Designing a minibinder against a DUF503 domain-containing protein

The target was a DUF503 domain-containing protein from an Acidimicrobiia bacterium.

Target sequence: MAALILDVRLPGCRSLKDKRSVLRPILERLQHRFEVSVAEVDHQDLWQRAGLGVAAVSSSTAVLERLLDDVERYVWAQADIEVIEARRRWLEAD

Starting binder sequence: DEELLKRFEAAARKSKDAPAILDYVHYAMKLHRQIPALRKTIAGLEAKGDKASPEEKEVLKILKVILKANIDRFAKAKVKIPRMLAESN

Predicted structure:
């Protein structure tokens, strides 16, 4: 299993409602397009900041790296958010 | 749940809105597979207790949030799919 933690800014958001409106379709699209699990995992109380958690499971490290690359590319392409930092964590698969 | 999802898939293939409903059924099937995998990894990290590294503790916290989200998403899908099928017919 691999985890990806994305620290992002949402400079156009003026409320938690605005933030949810921006993030919800992004998270749903990630869940639908990729073999990954995603959620907002940090900064839930901030209007213009979010921590996004991504989890992926595969027996192949190469598959995991490609999945995480694709997820990052998708998030980087979103006009309403800015990626501050991306971190990967590699966990032993059983 | 596996048989329920198979029945939803079969019904969706016969629907006039088959592409949209099938996409959502396959999404629900993905959630169904992801939940046990998340539970297994969480259990392994919890077994480490205080011996888990700070990075492993961060991941454990993140995975618990993701697991809860996927459980909620799957529960919603089980309600929404029959409604989509009924409205399509």
């Amino acid at each position: 299993m691999a985890a990806l933690i994305l620290d992002v800014r949402l400079p156009g958001c003026r409320s938690l409602k605005d933030k949810r409106s921006v993030l919800r379709p992004i998270l749903e699209r990630l869940q639908h397009r990729f073999e990954v699990s995603v959620a907002e995992v940090d900064h839930q109380d901030l209007w213009q900041r979010a921590g996004l958690g991504v989890a992926a499971v595969s027996s192949s490290t190469a598959v995991l790296e490609r999945l995480l690359d694709d997820v990052e590319r998708y998030v980087w392409a979103q006009a309403d958010i800015e990626v501050i930092e991306a971190r990967r964590r590699w966990l032993e698969a059983d | 749940d596996e048989e329920l999802l198979k029945r939803f898939e079969a019904a969706a293939r016969k629907s006039k809105d088959a592409p949209a409903i099938l996409d959502y059924v396959h999404y629900a099937m993905k959630l169904h597979r992801q939940i046990p995998a998340l539970r297994k990894t969480i259990a392994g990290l919890e077994a480490k207790g205080d011996k888990a590294s700070p990075e492993e503790k961060e991941v454990l916290k993140i995975l618990k949030v993701i697991l809860k989200a996927n459980i909620d998403r799957f529960a919603k899908a089980k309600v929404k799919i029959p409604r989509m099928l009924a409205e399509s017919n």

Every structure and effect reported here was computed, not measured.

1. The binder was mutated from T to I at position 41 and G to K at position 44, both in helix 2, and predicted affinity was higher. I41 lay against target M1, as T41 had, but with a wholly nonpolar side chain suited to methionine. G44 had made no lasting contact, whereas K44 formed a salt bridge with D94 at the target's C-terminus. Either mutation could have helped, and this mutant became the best design so far.

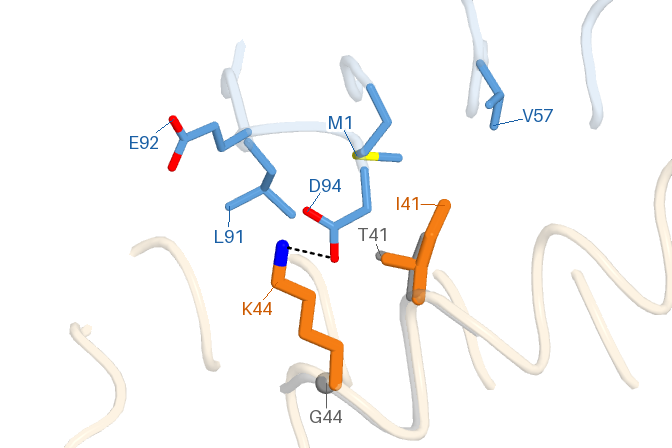
T to I at position 41 and G to K at position 44, with old side chains in gray, new ones in orange, and target M1, V57, L91, E92 and D94 in blue. Dashes in these pictures mark polar contacts in a single prediction; some don't hold up in repeat predictions, and the text doesn't count them.

2. With K to E at position 76 and P to R at position 82, predicted binding was unchanged. Neither of these helix 3 positions held a contact with the target before or after, which probably explained why even a charge reversal was tolerated. The mutant was not kept.

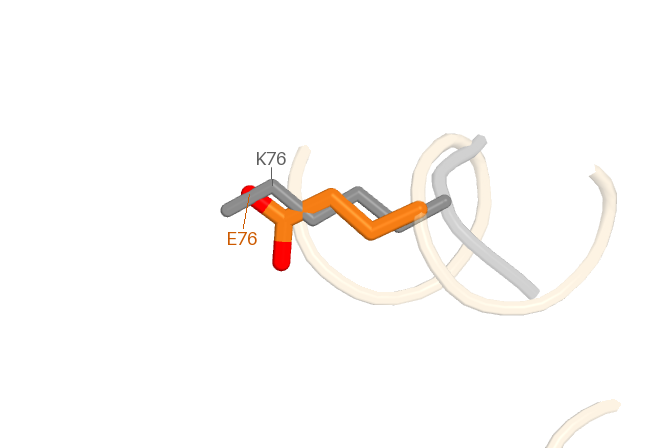
K to E at position 76, with no target residue near enough to draw.

3. A mutant with K to E at position 30, E to D at position 55 and E to F at position 58 was expected to be a much weaker binder and was discarded. K30 had hydrogen-bonded to the backbone of target Q31, H32 and F34, where a helix runs into a loop. E30 could not donate such bonds and put negative charge beside target E35. F58 rested on target I5 but gave up the salt bridges of E58 to target R87 and R89. D55 did pair with R89, evidently too little to compensate.

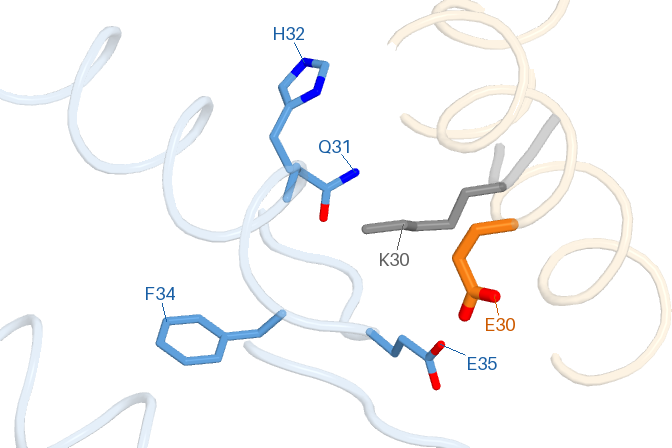
K to E at position 30, with target Q31, H32, F34 and E35.

4. Mutating H to K at position 26, K to R at position 57 and I to L at position 71 left predicted affinity about the same. Old and new side chains alike made no persistent contact with the target, and the best design so far stood.

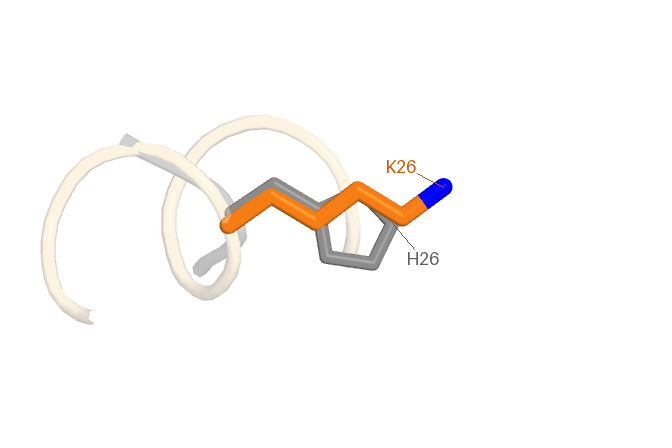
H to K at position 26, with no target residue within drawing range.

5. The combination of Q to E at position 34 and I to T at position 66 was predicted to bind more weakly and was dropped. E34 kept the hydrogen bond to target S37, but lost the one to the V36 backbone and brought a like charge near target E35. I66 had covered target S37, G53 and V54 on the sheet, while the smaller, more polar T66 lay over S37, V38 and A39. Charge repulsion and poorer nonpolar cover were both plausible causes.

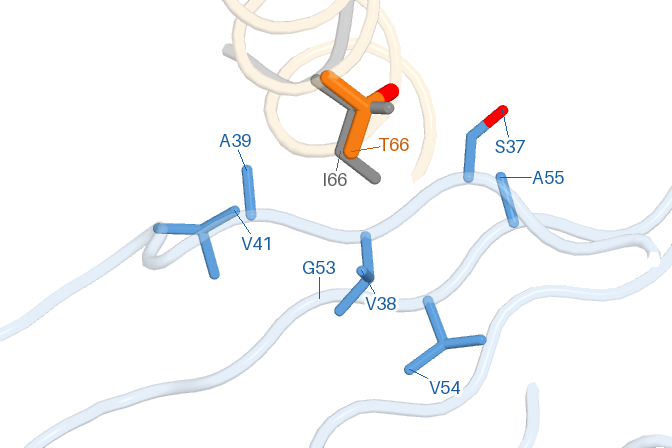
I to T at position 66, with target S37, V38, A39, V41, G53, V54 and A55.

6. Predicted binding was essentially unchanged by K to F at position 30, Q to L at position 34 and I to M at position 66. The binder shifted on the target, and the hydrogen bonds of K30 and Q34 gave way to packing. F30 lay against target E35, V36, S37, A56 and V57, L34 against A55, and M66 against G53, V54 and A55. Nonpolar contact in the new pose apparently made up for the lost polar bonds, but the mutant was not adopted.

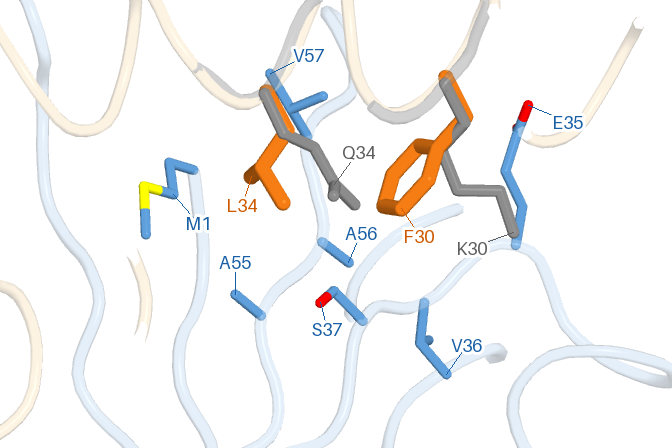
K to F at position 30 and Q to L at position 34, with the old binder laid onto the new pose beside target M1, E35 to S37 and A55 to V57.

7. After E to K at position 55 and I to V at position 81, the design was about as likely to bind, by the model. K55 leaned on target R89 as E55 had, despite now sharing its charge, so charge seemed to matter little here. Position 81 stayed clear of the target. Neither mutation was carried forward.

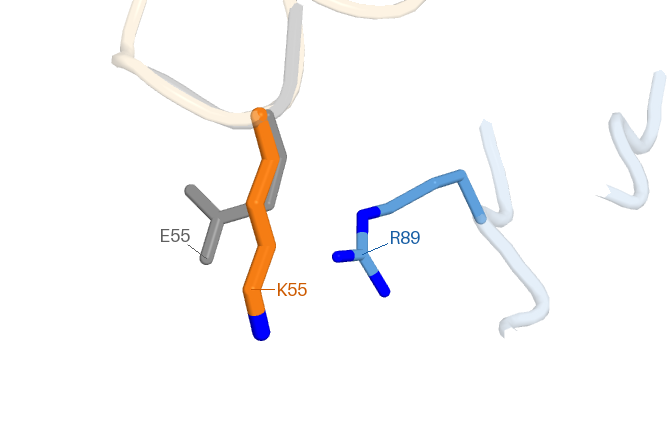
E to K at position 55, with target R89.

8. Predicted affinity was far lower with Q to S at position 34 and R to F at position 73, and the mutant was rejected. The short S34 only grazed target S37 and no longer bonded to the V36 backbone. R73 had reached target Q31 and hydrogen-bonded to the V38 backbone, whereas F73 held no contact. Together the mutations removed long hydrogen-bond donors from the same target strand, a likely reason for the drop.

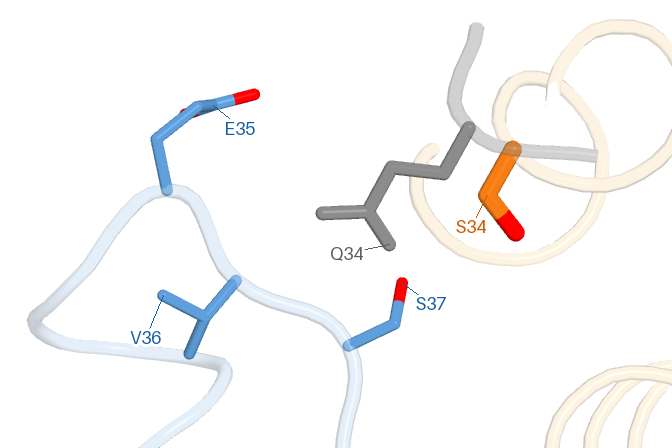
Q to S at position 34, with target E35, V36 and S37.

9. The mutant carrying R to E at position 33 and L to P at position 63 was much less likely to bind, by the model, and was set aside. R33 had paired with target E35, and L63 had lain against target M1. The mutant could not be placed reliably on the target, so its contacts were unknown. On general grounds, glutamate could have repelled E35, and proline could have disrupted binder helix 3.

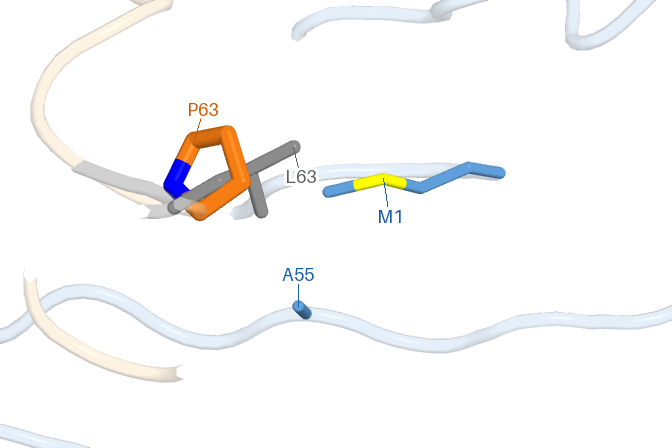
L to P at position 63, with target M1 and A55.

10. Three mutations, L to F at position 31, E to T at position 58 and V to A at position 65, greatly reduced predicted binding and were not kept. Binder F31 made fuller contact with target Q31 than L31 had, and A65 still met target V41, though with a smaller side chain. T58, short and uncharged, lost the salt bridges to target R87 and R89. As in mutant 3, that loss was a likely contributor, but it was not isolated.

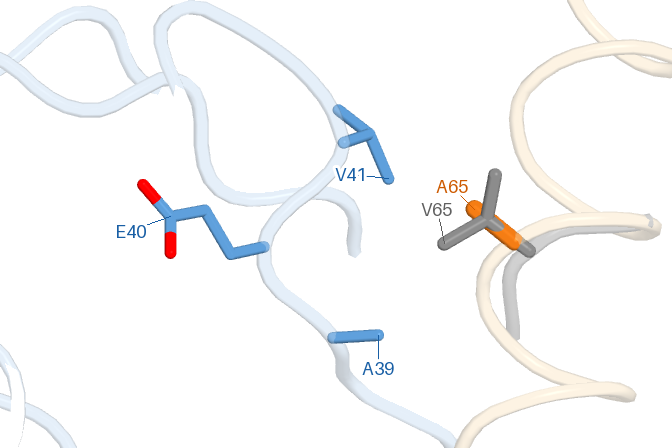
V to A at position 65, with target A39, E40 and V41.

11. With E to T at position 3, Y to Q at position 24 and N to Q at position 89, the design was predicted to bind more tightly. Binder positions 3, in helix 1, and 89, at the C-terminus, stayed off the target. Q24, in helix 2, just brushed target H32, where Y24 had held no contact. So small a difference did not explain the gain. This mutant became the best design so far, retaining I41 and K44.

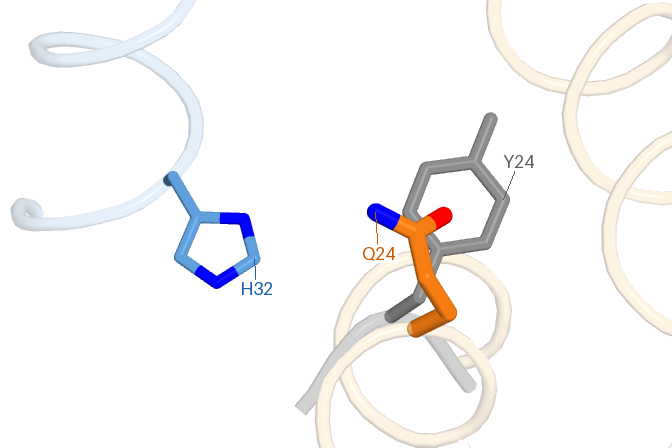
Y to Q at position 24, with target H32.

12. Predicted affinity held level after V to L at position 59, K to Q at position 68 and I to V at position 81. V59 had nestled against target A3, R89 and L91, while L59 only skimmed A3, suggesting that an exact fit was not critical here. The other positions lay away from the target. The mutant was not taken forward.

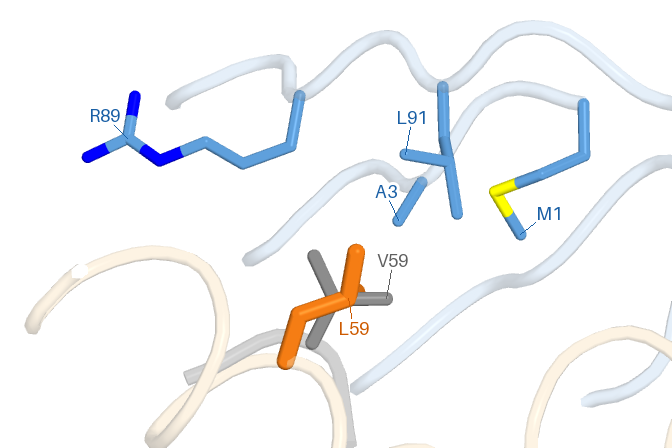
V to L at position 59, with target M1, A3, R89 and L91.

13. Changing I to Y at position 62 and N to T at position 70 made no real difference to predicted binding. Y62 covered target I5 and V41 as I62 had, so this nonpolar patch had room for a ring. T70 lost the hydrogen bonds of N70 to target Q31 and S37. Either they were dispensable or other changes offset them, such as binder I66 settling onto target V38, A39 and V41. The best design so far remained mutant 11.

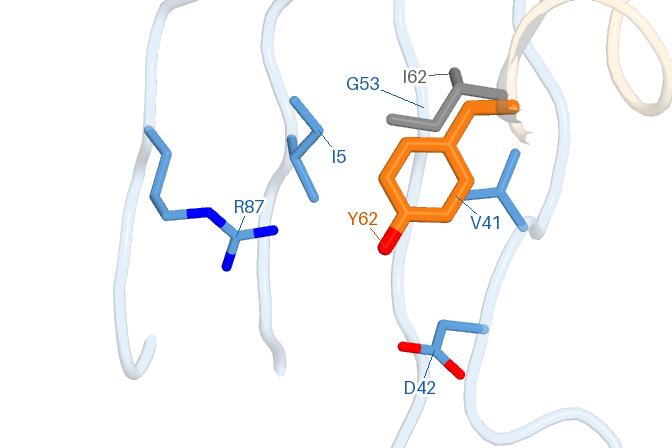
I to Y at position 62, with target I5, V41, D42, G53 and R87.

14. A design with K to Q at position 30 and V to L at position 59 was expected to be a weaker binder and was not retained. Q30 bonded to the backbone of target Q31 and touched E35, but lost the bonds to H32 and F34. L59 lay against target L91. Since L59 had been tolerated in mutant 12, position 30 was the likelier cause. In this pose, a charged amine probably suited the backbone carbonyls at the end of the target helix better than a neutral amide.

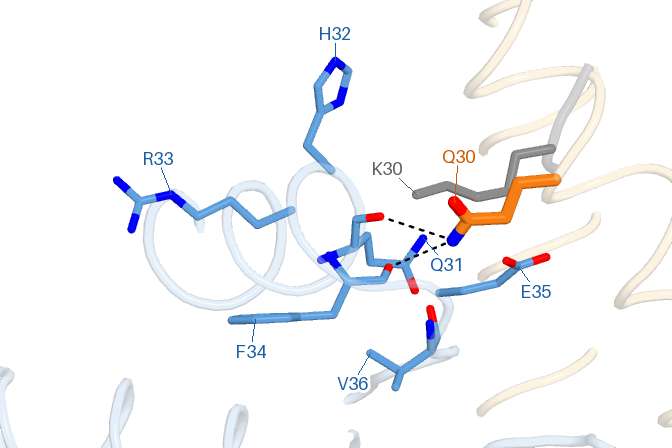
K to Q at position 30, with target Q31 through V36.

15. Predicted binding was sharply reduced by D to N at position 23, E to S at position 58 and R to T at position 73. N23 gained a hydrogen bond to target H32, which D23 had hardly touched. However, S58 lost target R87 and R89, T73 lost target Q31 and V38, and binder N70 let go of target S37. The short replacements apparently could not span the gaps that E58 and R73 had bridged. The mutant was discarded.

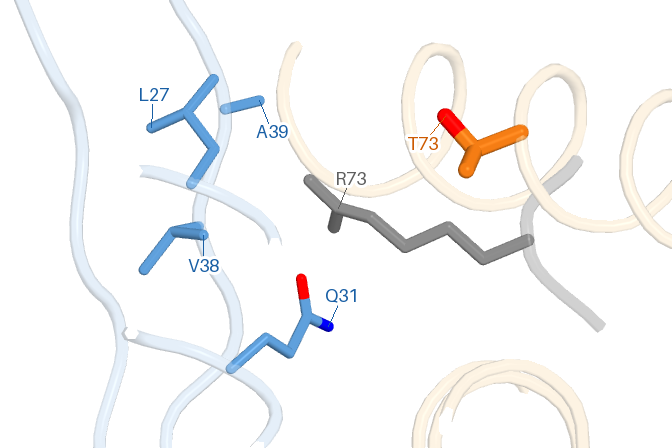
R to T at position 73, with target L27, Q31, V38 and A39.

16. The mutations I to L at position 66 and N to H at position 70 gave a lower predicted affinity and were dropped. L66 moved off target G53 and V54 to lie on S37, V38, A39 and A55. H70 kept the hydrogen bond to target S37 but not to Q31, and binder Y27 and R73 also stopped packing against Q31. Because mutant 13 had tolerated losing the N70 bonds, the bulk of histidine or the shape of leucine seemed a better explanation.

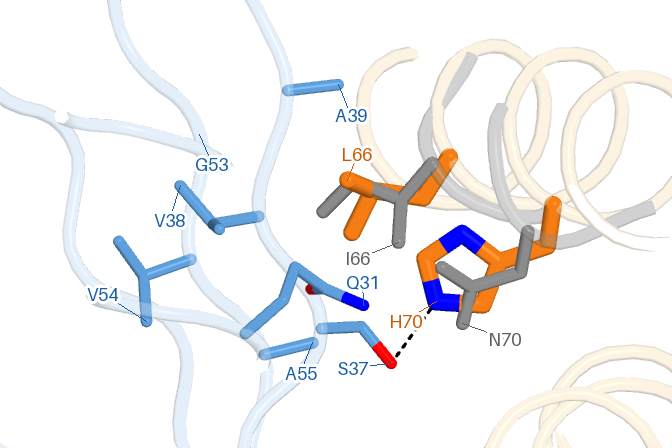
I to L at position 66 and N to H at position 70, with target Q31, S37 to A39 and G53 to A55.

17. With D to S at position 1, E to K at position 55 and V to L at position 59, the design was predicted to bind about as tightly. S1, like D1, stayed off the target. K55 again rested on target R89 despite the like charge, and L59 this time met target M1. Positions 55 and 59 again appeared permissive, and the best design so far stood.

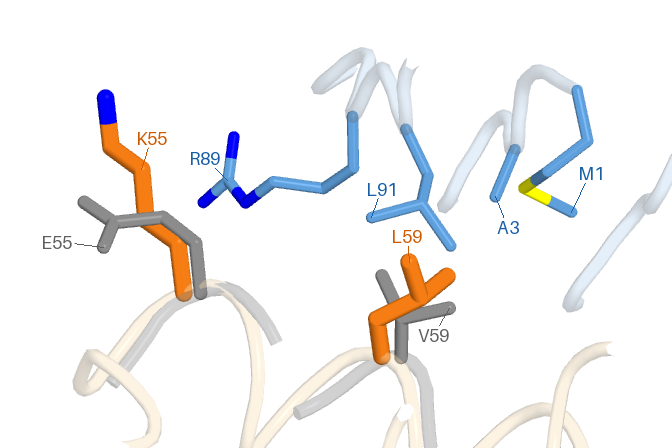
V to L at position 59 and E to K at position 55, with target M1, A3, R89 and L91.

18. The mutant with Q to M at position 24, Q to A at position 34 and E to D at position 58 was less likely to bind, by the model, and was rejected. M24 lost the faint contact with target H32. A34 could not replace the hydrogen bonds of Q34 to target Q31, V36 and S37, and binder K30 also lost backbone bonds. D58 kept the negative charge but no longer reached target R87 and R89, suggesting that length mattered as well as charge.

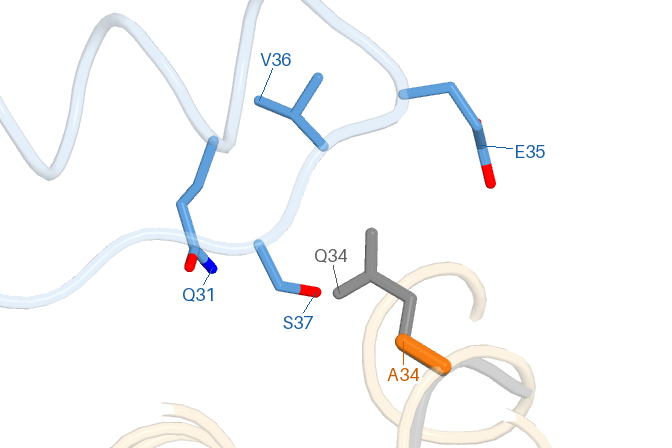
Q to A at position 34, with target Q31, E35, V36 and S37.

19. Predicted binding was unchanged with K to R at position 44 and K to S at position 61. R44 lay against target D94 without the salt bridge K44 had made, so that particular pairing did not seem essential. Position 61 made no lasting contact in either form, and the mutant was not kept.

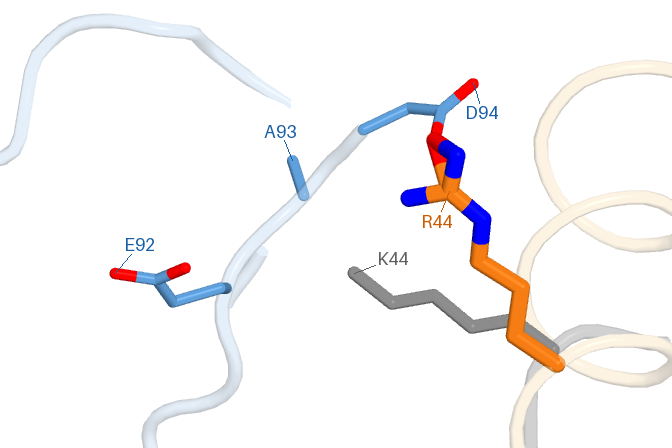
K to R at position 44, with target E92, A93 and D94.

The best design overall was mutant 11, with a confidently modelled interface and higher predicted affinity than the start. It carried E to T at position 3, Y to Q at position 24, T to I at position 41, G to K at position 44 and N to Q at position 89.

Final binder sequence: DETLLKRFEAAARKSKDAPAILDQVHYAMKLHRQIPALRKIIAKLEAKGDKASPEEKEVLKILKVILKANIDRFAKAKVKIPRMLAESQ

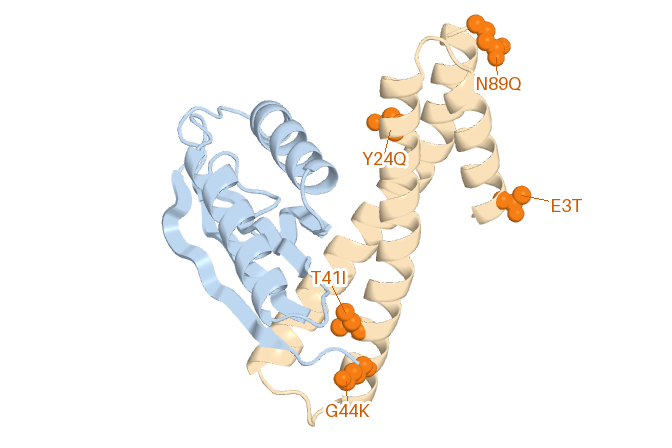
The whole final complex, with the target in pale blue, the binder in pale orange and the side chains that differ from the start as orange spheres.

The predictions favored long polar side chains flanking a nonpolar centre, although mutations always came in groups, so individual roles were inferred. On one side, binder E58 had the charge and reach for target R87 and R89, and every mutant that replaced it had lower predicted affinity. On the other, binder K30, Q34 and R73 donated hydrogen bonds to the target backbone between Q31 and V38. Nonpolar residues at positions 30 and 34 broke even only in a shifted pose.

In the centre, the predictions favored isoleucine at binder position 66 over the target sheet, a large hydrophobic residue at position 62 on target I5 and V41, and I41 and L63 on target M1, with a basic residue at position 44 near target D94. Positions 55 and 59 tolerated the substitutions of K and L, respectively. The changes to avoid, by these predictions, were acidic residues near target E35, shorter side chains at binder positions 34, 58 and 73, an aromatic ring at 58 or 73, and probably proline in the middle of helix 3.